The target was an ASCH domain-containing protein from Hymenobacter.

Target sequence: MDSISFNPAMLAAVLAGRKTVTRRRLAPTLQLRQDPGRYGLRALTAAGALFADRHAPDDLLPPVPCPFGPAGTVLHVQEAPDCRLRVVSIQLEQVRGITEAQARQEGLGFRLQQGSEQWGGVEPAARAADGFRWYDSAVRAFQGLFDSIYPDAWARNEWVWVVEFARVP

Starting minibinder sequence: MNVKLDELSPEELEEFLKALREMFAKSKKPYLRQLGWMLAIDLEYAYERGDKEGWDGLIKMVEKLAKKL

Backbone model:
């Protein structure tokens, strides 16, 4: 599949060049959903990601295909057909391993509020004074966004595709 | 909407973004009110970087969403 979809807030950040990476939940695999920490990434192959049971290292799960790869793939943005993205790299990470620097590439808003840095402003918050959720760190803001898309996935520390991309001129 | 990045001064940009935010803020659709604020941020970001392609893409997105206000 040579396409990718973004919600409107993320699409705007992609078009602006503020978002250069996206973290996407793996296709449903019961074992990886229920107990992600039991499994370790053994390899990323042409057939997909190979995960091994940490308690029984010779037991491999079936390969998990990447819908966006490999690197070099040109993805069409479904919501903006004139926008194409070249995949720069694809990696697997458990989602809670994201760093502050990595979270800042995910299209989060940034503002200074009386000298304090805040990130977020990309998810609705019906009861917030400005209508958005803002956080004191980029990782917390990313967690909020991720939880809004994939309930419970952060708490389980799920594996995700980490897709870095650049707009094609 | 015929707004080109390289034809705006910083002062004209500020006026444009203010008008954009006000236009979306009047929508009865909560998600469009929210998006107007984010679109203004992203347009400013593209302007500051001189990113004509990003700017043009955002303007097209604004035009599409404005029809839904």
């Amino acid at each position: 599949m040579d396409s990718i979809s973004f919600n409107p807030a993320m699409l705007a950040a992609v078009l602006a060049g503020r978002k250069t990476v996206t973290r996407r939940r793996l296709a449903p695999t019961l074992q990886l959903r229920q107990d992600p920490g039991r499994y370790g990434l053994r390899a990323l192959t042409a057939a997909g990601a190979l995960f091994a049971d940490r308690h029984a290292p010779d037991d491999l799960l079936p390969p998990v295909p990447c819908p966006f790869g490999p690197a070099g793939t040109v993805l069409h943005v479904q919501e903006a057909p004139d926008c194409r993205l070249r995949v720069v790299s694809i990696q697997l990470e458990q989602v809670r391993g994201i760093t502050e620097a990595q979270a800042r590439q995910e299209g989060l808003g940034f503002r200074l509020q009386q000298g304090s840095e805040q990130w977020g402003g990309v998810e609705p918050a019906a009861r917030a004074a400005d209508g958005f959720r803002w956080y004191d760190s980029a990782v917390r803001a990313f967690q909020g966004l991720f939880d809004s898309i994939y309930p419970d996935a952060w708490a389980r520390n799920e594996w995700v595709w980490v897709v870095e991309f650049a707009r094609v001129p | 909407m015929n707004v080109k990045l390289d034809e705006l001064s910083p002062e004209e940009l500020e006026e444009f973004l203010k008008a954009l935010r006000e236009m979306f803020a009047k929508s009865k659709k909560p998600y469009l009110r929210q998006l107007g604020w984010m679109l203004a941020i992203d347009l400013e970001y593209a302007y500051e970087r001189g990113d004509k392609e990003g700017w043009d893409g955002l303007i097209k997105m604004v035009e599409k969403l404005a029809k839904k206000l």

All structures and binding effects described here were predicted by computation, not measured at the bench.

The first variant carried Tyr45Leu/Leu58Tyr, which was predicted to hurt binding severely. In the starting binder, Tyr45 on helix 2 rested against target Ala16 and Arg18, while Leu58 on helix 3 met target Ala12, Leu15 and Ala16. The variant could not be placed reliably on the target. Removing a ring from one site or crowding one into the other could have been responsible, and the starting design remained the current lead.

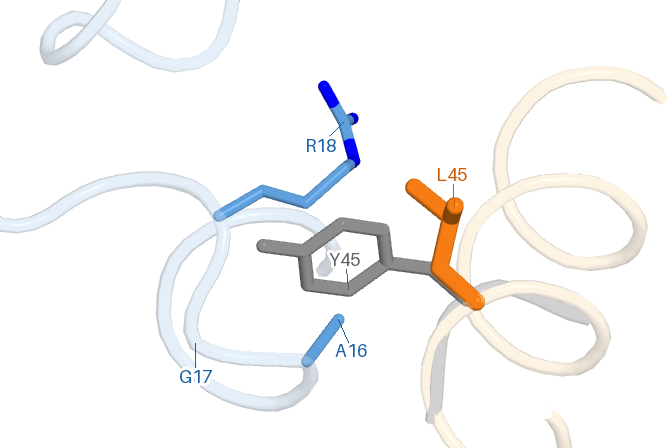
Tyr45Leu overlaid on the earlier pose, with the old side chain gray, the new one orange, and target Ala16, Gly17 and Arg18 blue. Dashes in these pictures mark polar contacts in a single prediction; the description keeps to bonds found in a majority of the models.

Upon the single mutation Leu58Phe, the complex was predicted to form far less readily, and no dependable binding arrangement emerged. Phenylalanine is hydrophobic, like leucine, but larger and more rigid. Target Ala12, Leu15 and Ala16 lay on a helix, where alanine offers little side-chain movement to accommodate a neighbour, so the difficulty was probably one of shape. Leu58 was kept.

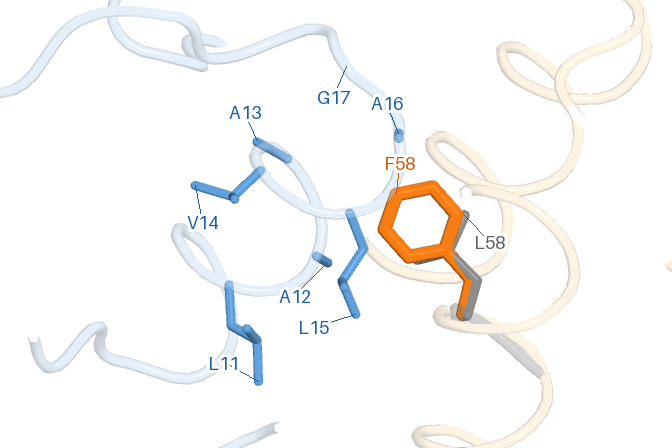
Leu58Phe overlaid on the earlier pose, beside target Ala12, Leu15 and Ala16.

With Trp37Ile included, the binder was expected to outbind the current lead. Binder Trp37, on helix 2, had leaned against target Trp134, whereas isoleucine found no consistent partner. Losing an aromatic contact does not itself explain a gain, although the smaller side chain may have let the helix settle more comfortably. The mutation was carried forward.

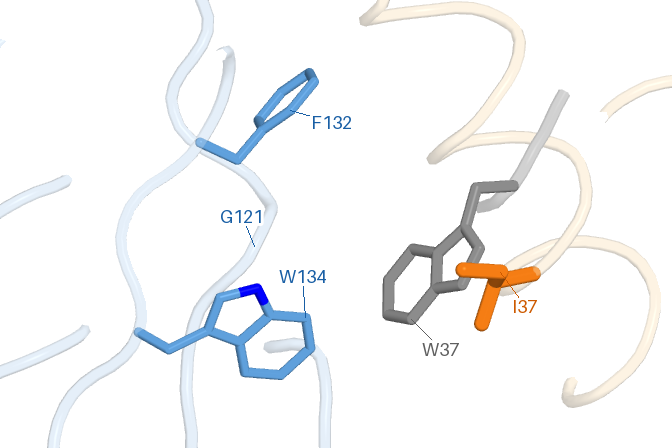
Trp37Ile with target Gly121, Phe132 and Trp134.

Bearing Gln34Trp/Met38Trp, the binder was predicted to bind much less strongly than the current lead. On helix 2, Gln34 had hydrogen-bonded to the backbone of target Gly121 and touched target Phe132, while Met38 had lain against target Gly109 and Val122. The variant had no well-defined position on the target. Two indole rings a helical turn apart plausibly took up too much room, though neither was tested separately in this background. Both were discarded.

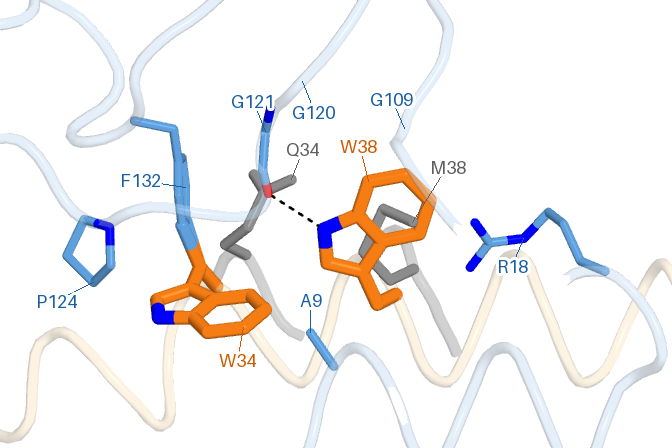
Gln34Trp/Met38Trp with target Gly109, Gly121, Pro124 and Phe132.

In silico, the affinity of the Asp42Pro/Glu53Arg variant declined steeply relative to the current lead. Binder Asp42 had formed a salt bridge with target Arg18 and contacted target Ala12 and Ala16; binder Glu53, on helix 3, had touched target Pro169. No trustworthy complex was obtained, and the pair was dropped. Proline removes the negative charge and lacks the backbone NH that helix 2 would use for hydrogen bonding, which made it a likely cause, but the charge reversal at position 53 may also have contributed.

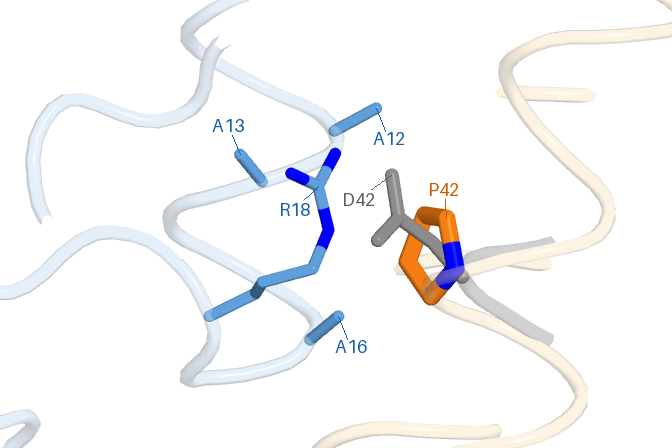
Asp42Pro overlaid on the earlier pose, near target Ala12, Ala13, Ala16 and Arg18.

Against the current lead, the Leu35Glu/Tyr45Gln variant lost heavily on predicted affinity. Binder Leu35, on helix 2, had covered target Pro8 and Ala9, and Tyr45 had covered target Ala16 and Arg18. The variant's placement was too uncertain to assign new contacts. Burying a carboxylate against proline and alanine costs hydration with little in return, and glutamine lacks tyrosine's broad face, so either mutation could have done harm. Neither was retained.

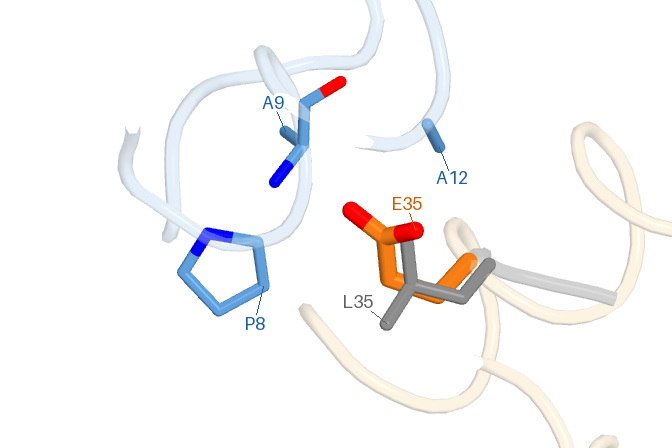
Leu35Glu with target Pro8, Ala9 and Ala12.

Next came Met61Tyr, which greatly weakened modelled binding. Methionine at this helix 3 position had contacted target Pro8, Leu11 and Ala12. Tyrosine kept the first two partners but exchanged Ala12 for Leu15. That exchange alone hardly explained so large a decline; perhaps a stiff ring with a polar hydroxyl fitted this nonpolar patch poorly. The current lead was unchanged.

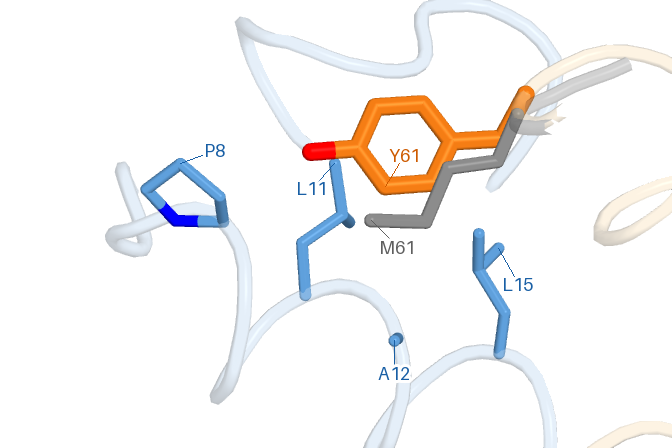
Met61Tyr with target Pro8, Leu11, Ala12 and Leu15.

Upon introduction of Met38Tyr, the complex was expected to form less readily. Binder Met38 had reached target Gly109 and Val122, but the variant sat differently on the target, with its tyrosine against target Pro8, Ala9, Ala12 and Phe132. The shift suggested that the original arrangement accommodated a flexible chain more easily than a ring, in keeping with the earlier variant containing Trp38. Methionine stayed.

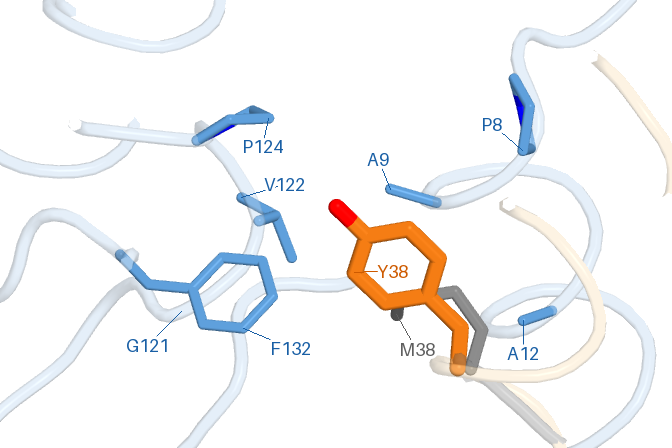
Met38Tyr, with the old binder overlaid on the new pose, near target Pro8, Ala9, Ala12, Val122 and Phe132.

With Tyr31Arg/Leu58Phe in place, the binder was predicted to fall far short of the current lead. Tyr31, on helix 2, had only grazed target Phe132, whereas Leu58 had been seated on target Ala12, Leu15 and Ala16. The variant found no convincing orientation and was set aside. Leu58Phe alone had already produced a similar decline and could account for this one, leaving the effect of Arg31 unknown.

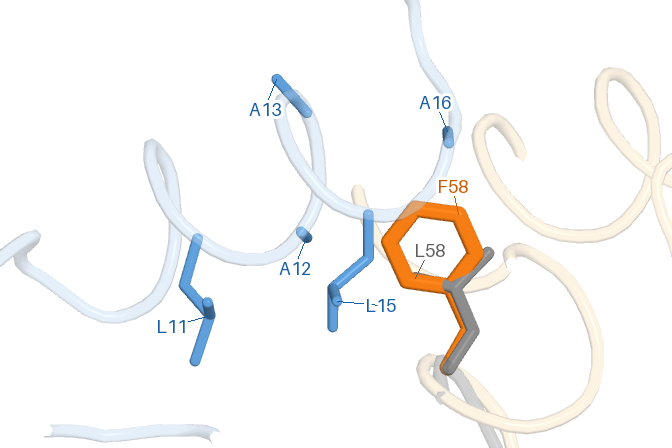
Leu58Phe overlaid on the earlier pose, with target Leu11, Ala12, Leu15 and Ala16.

Bearing Gln34Gly/Met61Leu, the binder was predicted to hold the target more strongly. Gly34 gave up glutamine's hydrogen bond to target Gly121 and only brushed target Asp130 and Phe132. Leu61 contacted target Leu11, Ala12 and Leu15, leaving target Pro8, which binder Leu65 now met; binder Glu53 lost its contact with target Pro169. Leucine may have matched the aliphatic patch better, and glycine may have allowed helix 2 a closer approach. Their contributions could not be separated, and both entered the current lead.

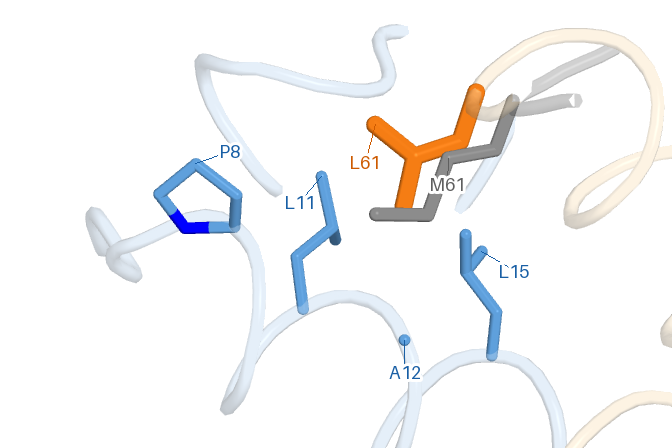
Met61Leu with target Pro8, Leu11, Ala12 and Leu15.

The computed affinity of the Leu20Val/Glu22Lys variant improved over the current lead. Both positions lay on helix 1, and neither engaged the target consistently before or after mutation. Elsewhere, binder Pro30 gained a contact with target Ala126. An indirect adjustment of the binder's helices was conceivable, but the contacts offered no firm explanation. Both mutations were kept.

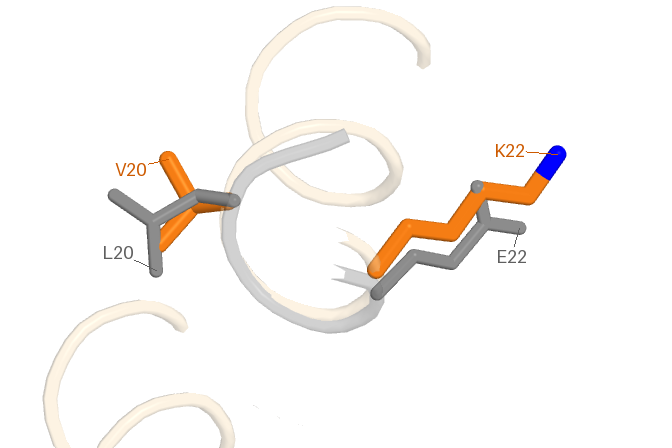
Leu20Val/Glu22Lys, with no target residue near enough to be drawn.

Set against the current lead, the Gly34Tyr/Leu58Ala variant lost by a wide margin on modelled affinity. By this stage, the backbone of binder Gly34 was hydrogen-bonded to that of target Asp130, a close approach that tyrosine could obstruct. Alanine at position 58, meanwhile, was probably too short to cover target Ala12, Leu15 and Ala16 as leucine had. With no reliable structure of the complex to distinguish these possibilities, the cause remained open. The pair was rejected.

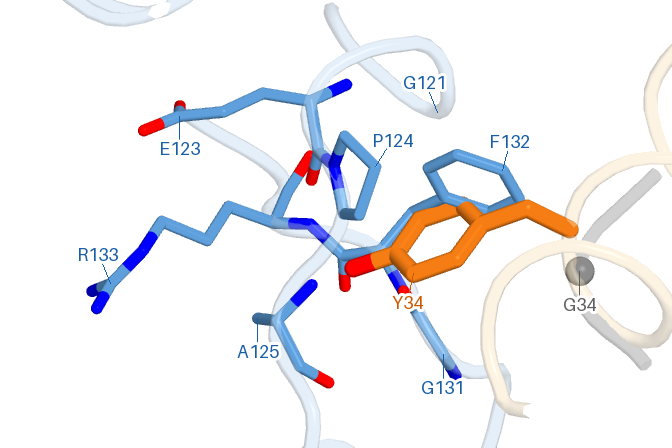
Gly34Tyr overlaid on the earlier pose, near target Gly121, Pro124, Gly131 and Phe132.

The next case was Tyr45Ile/Leu58Tyr, which was predicted to impair binding severely. It gave no credible docking geometry and was not adopted. Isoleucine removed the ring that had lain over target Ala16 and Arg18, while tyrosine enlarged the side chain facing target Ala12, Leu15 and Ala16. The result agreed with the other variants bearing a ring at binder position 58, but again left the importance of Tyr45 unresolved.

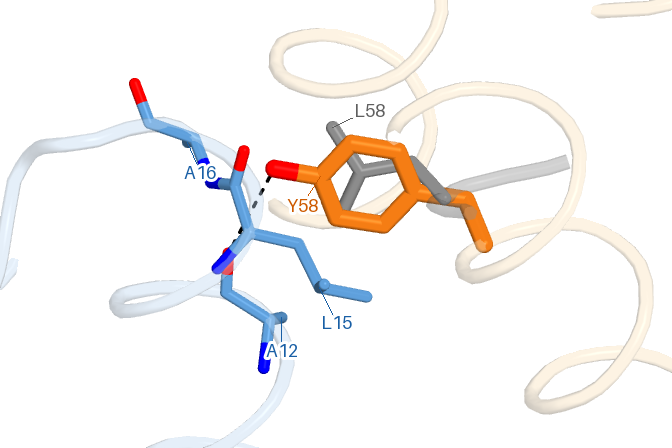
Leu58Tyr with target Ala12, Leu15 and Ala16.

Upon the mutation Gly34Trp, the modelled complex formed far less readily. Tryptophan lay against target Phe132, but the backbone hydrogen bond to target Asp130 disappeared. Binder Pro30, Leu35 and Ile37 also lost their respective contacts with target Ala126, Phe132 and Asp130, although binder Arg49 gained a hydrogen bond to the backbone of target Ala16. The bulky ring apparently pushed this stretch of helix 2 away from the target loop. Glycine was retained.

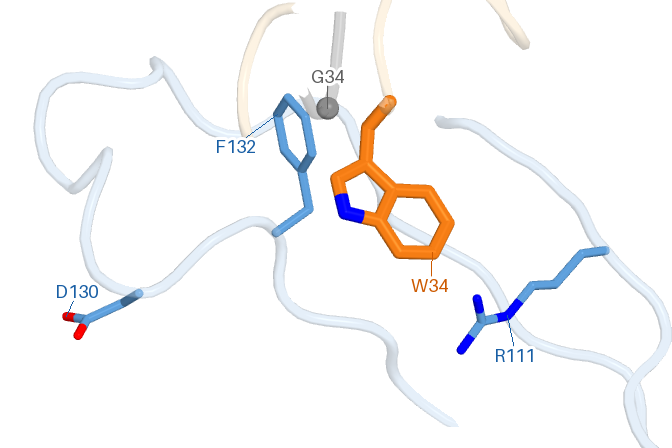
Gly34Trp with target Arg111, Asp130 and Phe132.

With Tyr31Phe/Leu35Met included, the binder tracked the current lead closely in predicted affinity. Phe31 kept tyrosine's contact with target Pro8 and traded target Pro124 for Phe132, while Met35 met target Pro8, Ala9 and Phe132 just as leucine had. Binder Arg33 gained a hydrogen bond to the backbone of target Ala129, but binder Met38, Leu61 and Leu65 parted from target Val122, Leu15 and Pro8, respectively. The gains and losses from these conservative mutations seemed to cancel, and the current lead stood.

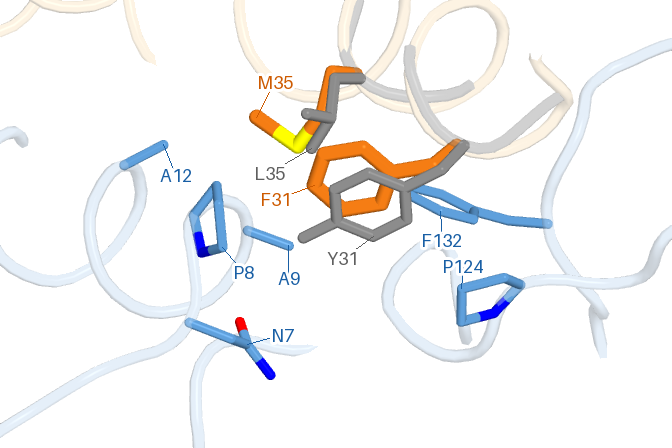
Tyr31Phe/Leu35Met with target Pro8, Ala9, Pro124 and Phe132.

Bearing Ile41Phe/Glu44Arg on helix 2, the binder was predicted to bind more strongly than the current lead. Ile41 had contacted target Arg18 and Gly109, whereas Phe41 met target Arg18 and Phe110, both favorable kinds of partner for an aromatic ring. Position 44 had no lasting target contact in either form. Binder Arg33 gained a hydrogen bond to the backbone of target Ala129, Met38 exchanged target Gly121 and Val122 for Ala9, and Leu35 lost target Phe132. The new ring was a plausible source of the gain, but an effect of the charge reversal could not be excluded. Both mutations were carried forward.

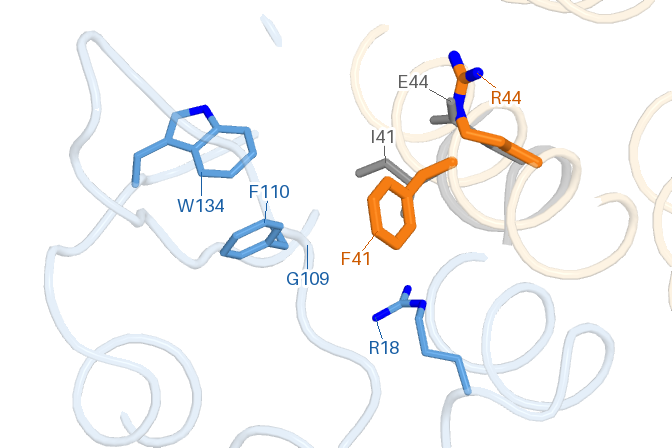
Ile41Phe/Glu44Arg with target Arg18, Gly109, Phe110 and Trp134.

This variant was the best overall. It carried Leu20Val/Glu22Lys/Gln34Gly/Trp37Ile/Ile41Phe/Glu44Arg/Met61Leu, had a confidently modelled interface, and was predicted to bind far better than the starting design.

Final sequence: MNVKLDELSPEELEEFLKAVRKMFAKSKKPYLRGLGIMLAFDLRYAYERGDKEGWDGLIKLVEKLAKKL

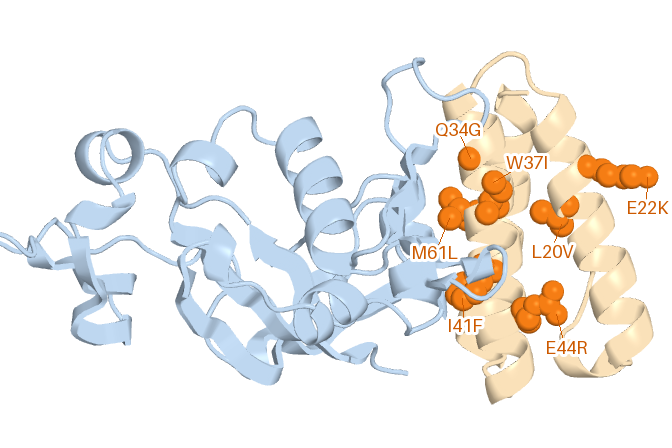
The whole final complex, with the target pale blue, the binder pale orange, and side chains that differ from the start as orange spheres.

Taken together, the predictions favored medium-sized, nonaromatic hydrophobic side chains against the target helix spanning Pro8 to Ala16. Binder leucines 35, 58, 61 and 65 covered this surface, with flexible Met38 alongside. Toward the target loop containing Asp130, they favored glycine at position 34, whose backbone bonded to the target's, and isoleucine over tryptophan at 37. Aromatic rings were accommodated at binder position 31, against target Pro8 and Pro124, and at 41 and 45, beside target Arg18. Binder Asp42, Asp51 and Lys60 formed salt bridges with target Arg18, Arg167 and Asp82, respectively, and binder Arg33 bonded to the target backbone, although none of these was tested alone.

The clearest things to avoid were the rings tried at binder positions 34, 38, 58 and 61, each of which lowered predicted affinity as a single mutation. Paired mutations also argued, less conclusively, against a charge at 35, proline at 42, loss of the ring at 45 and shortening of the side chain at 58.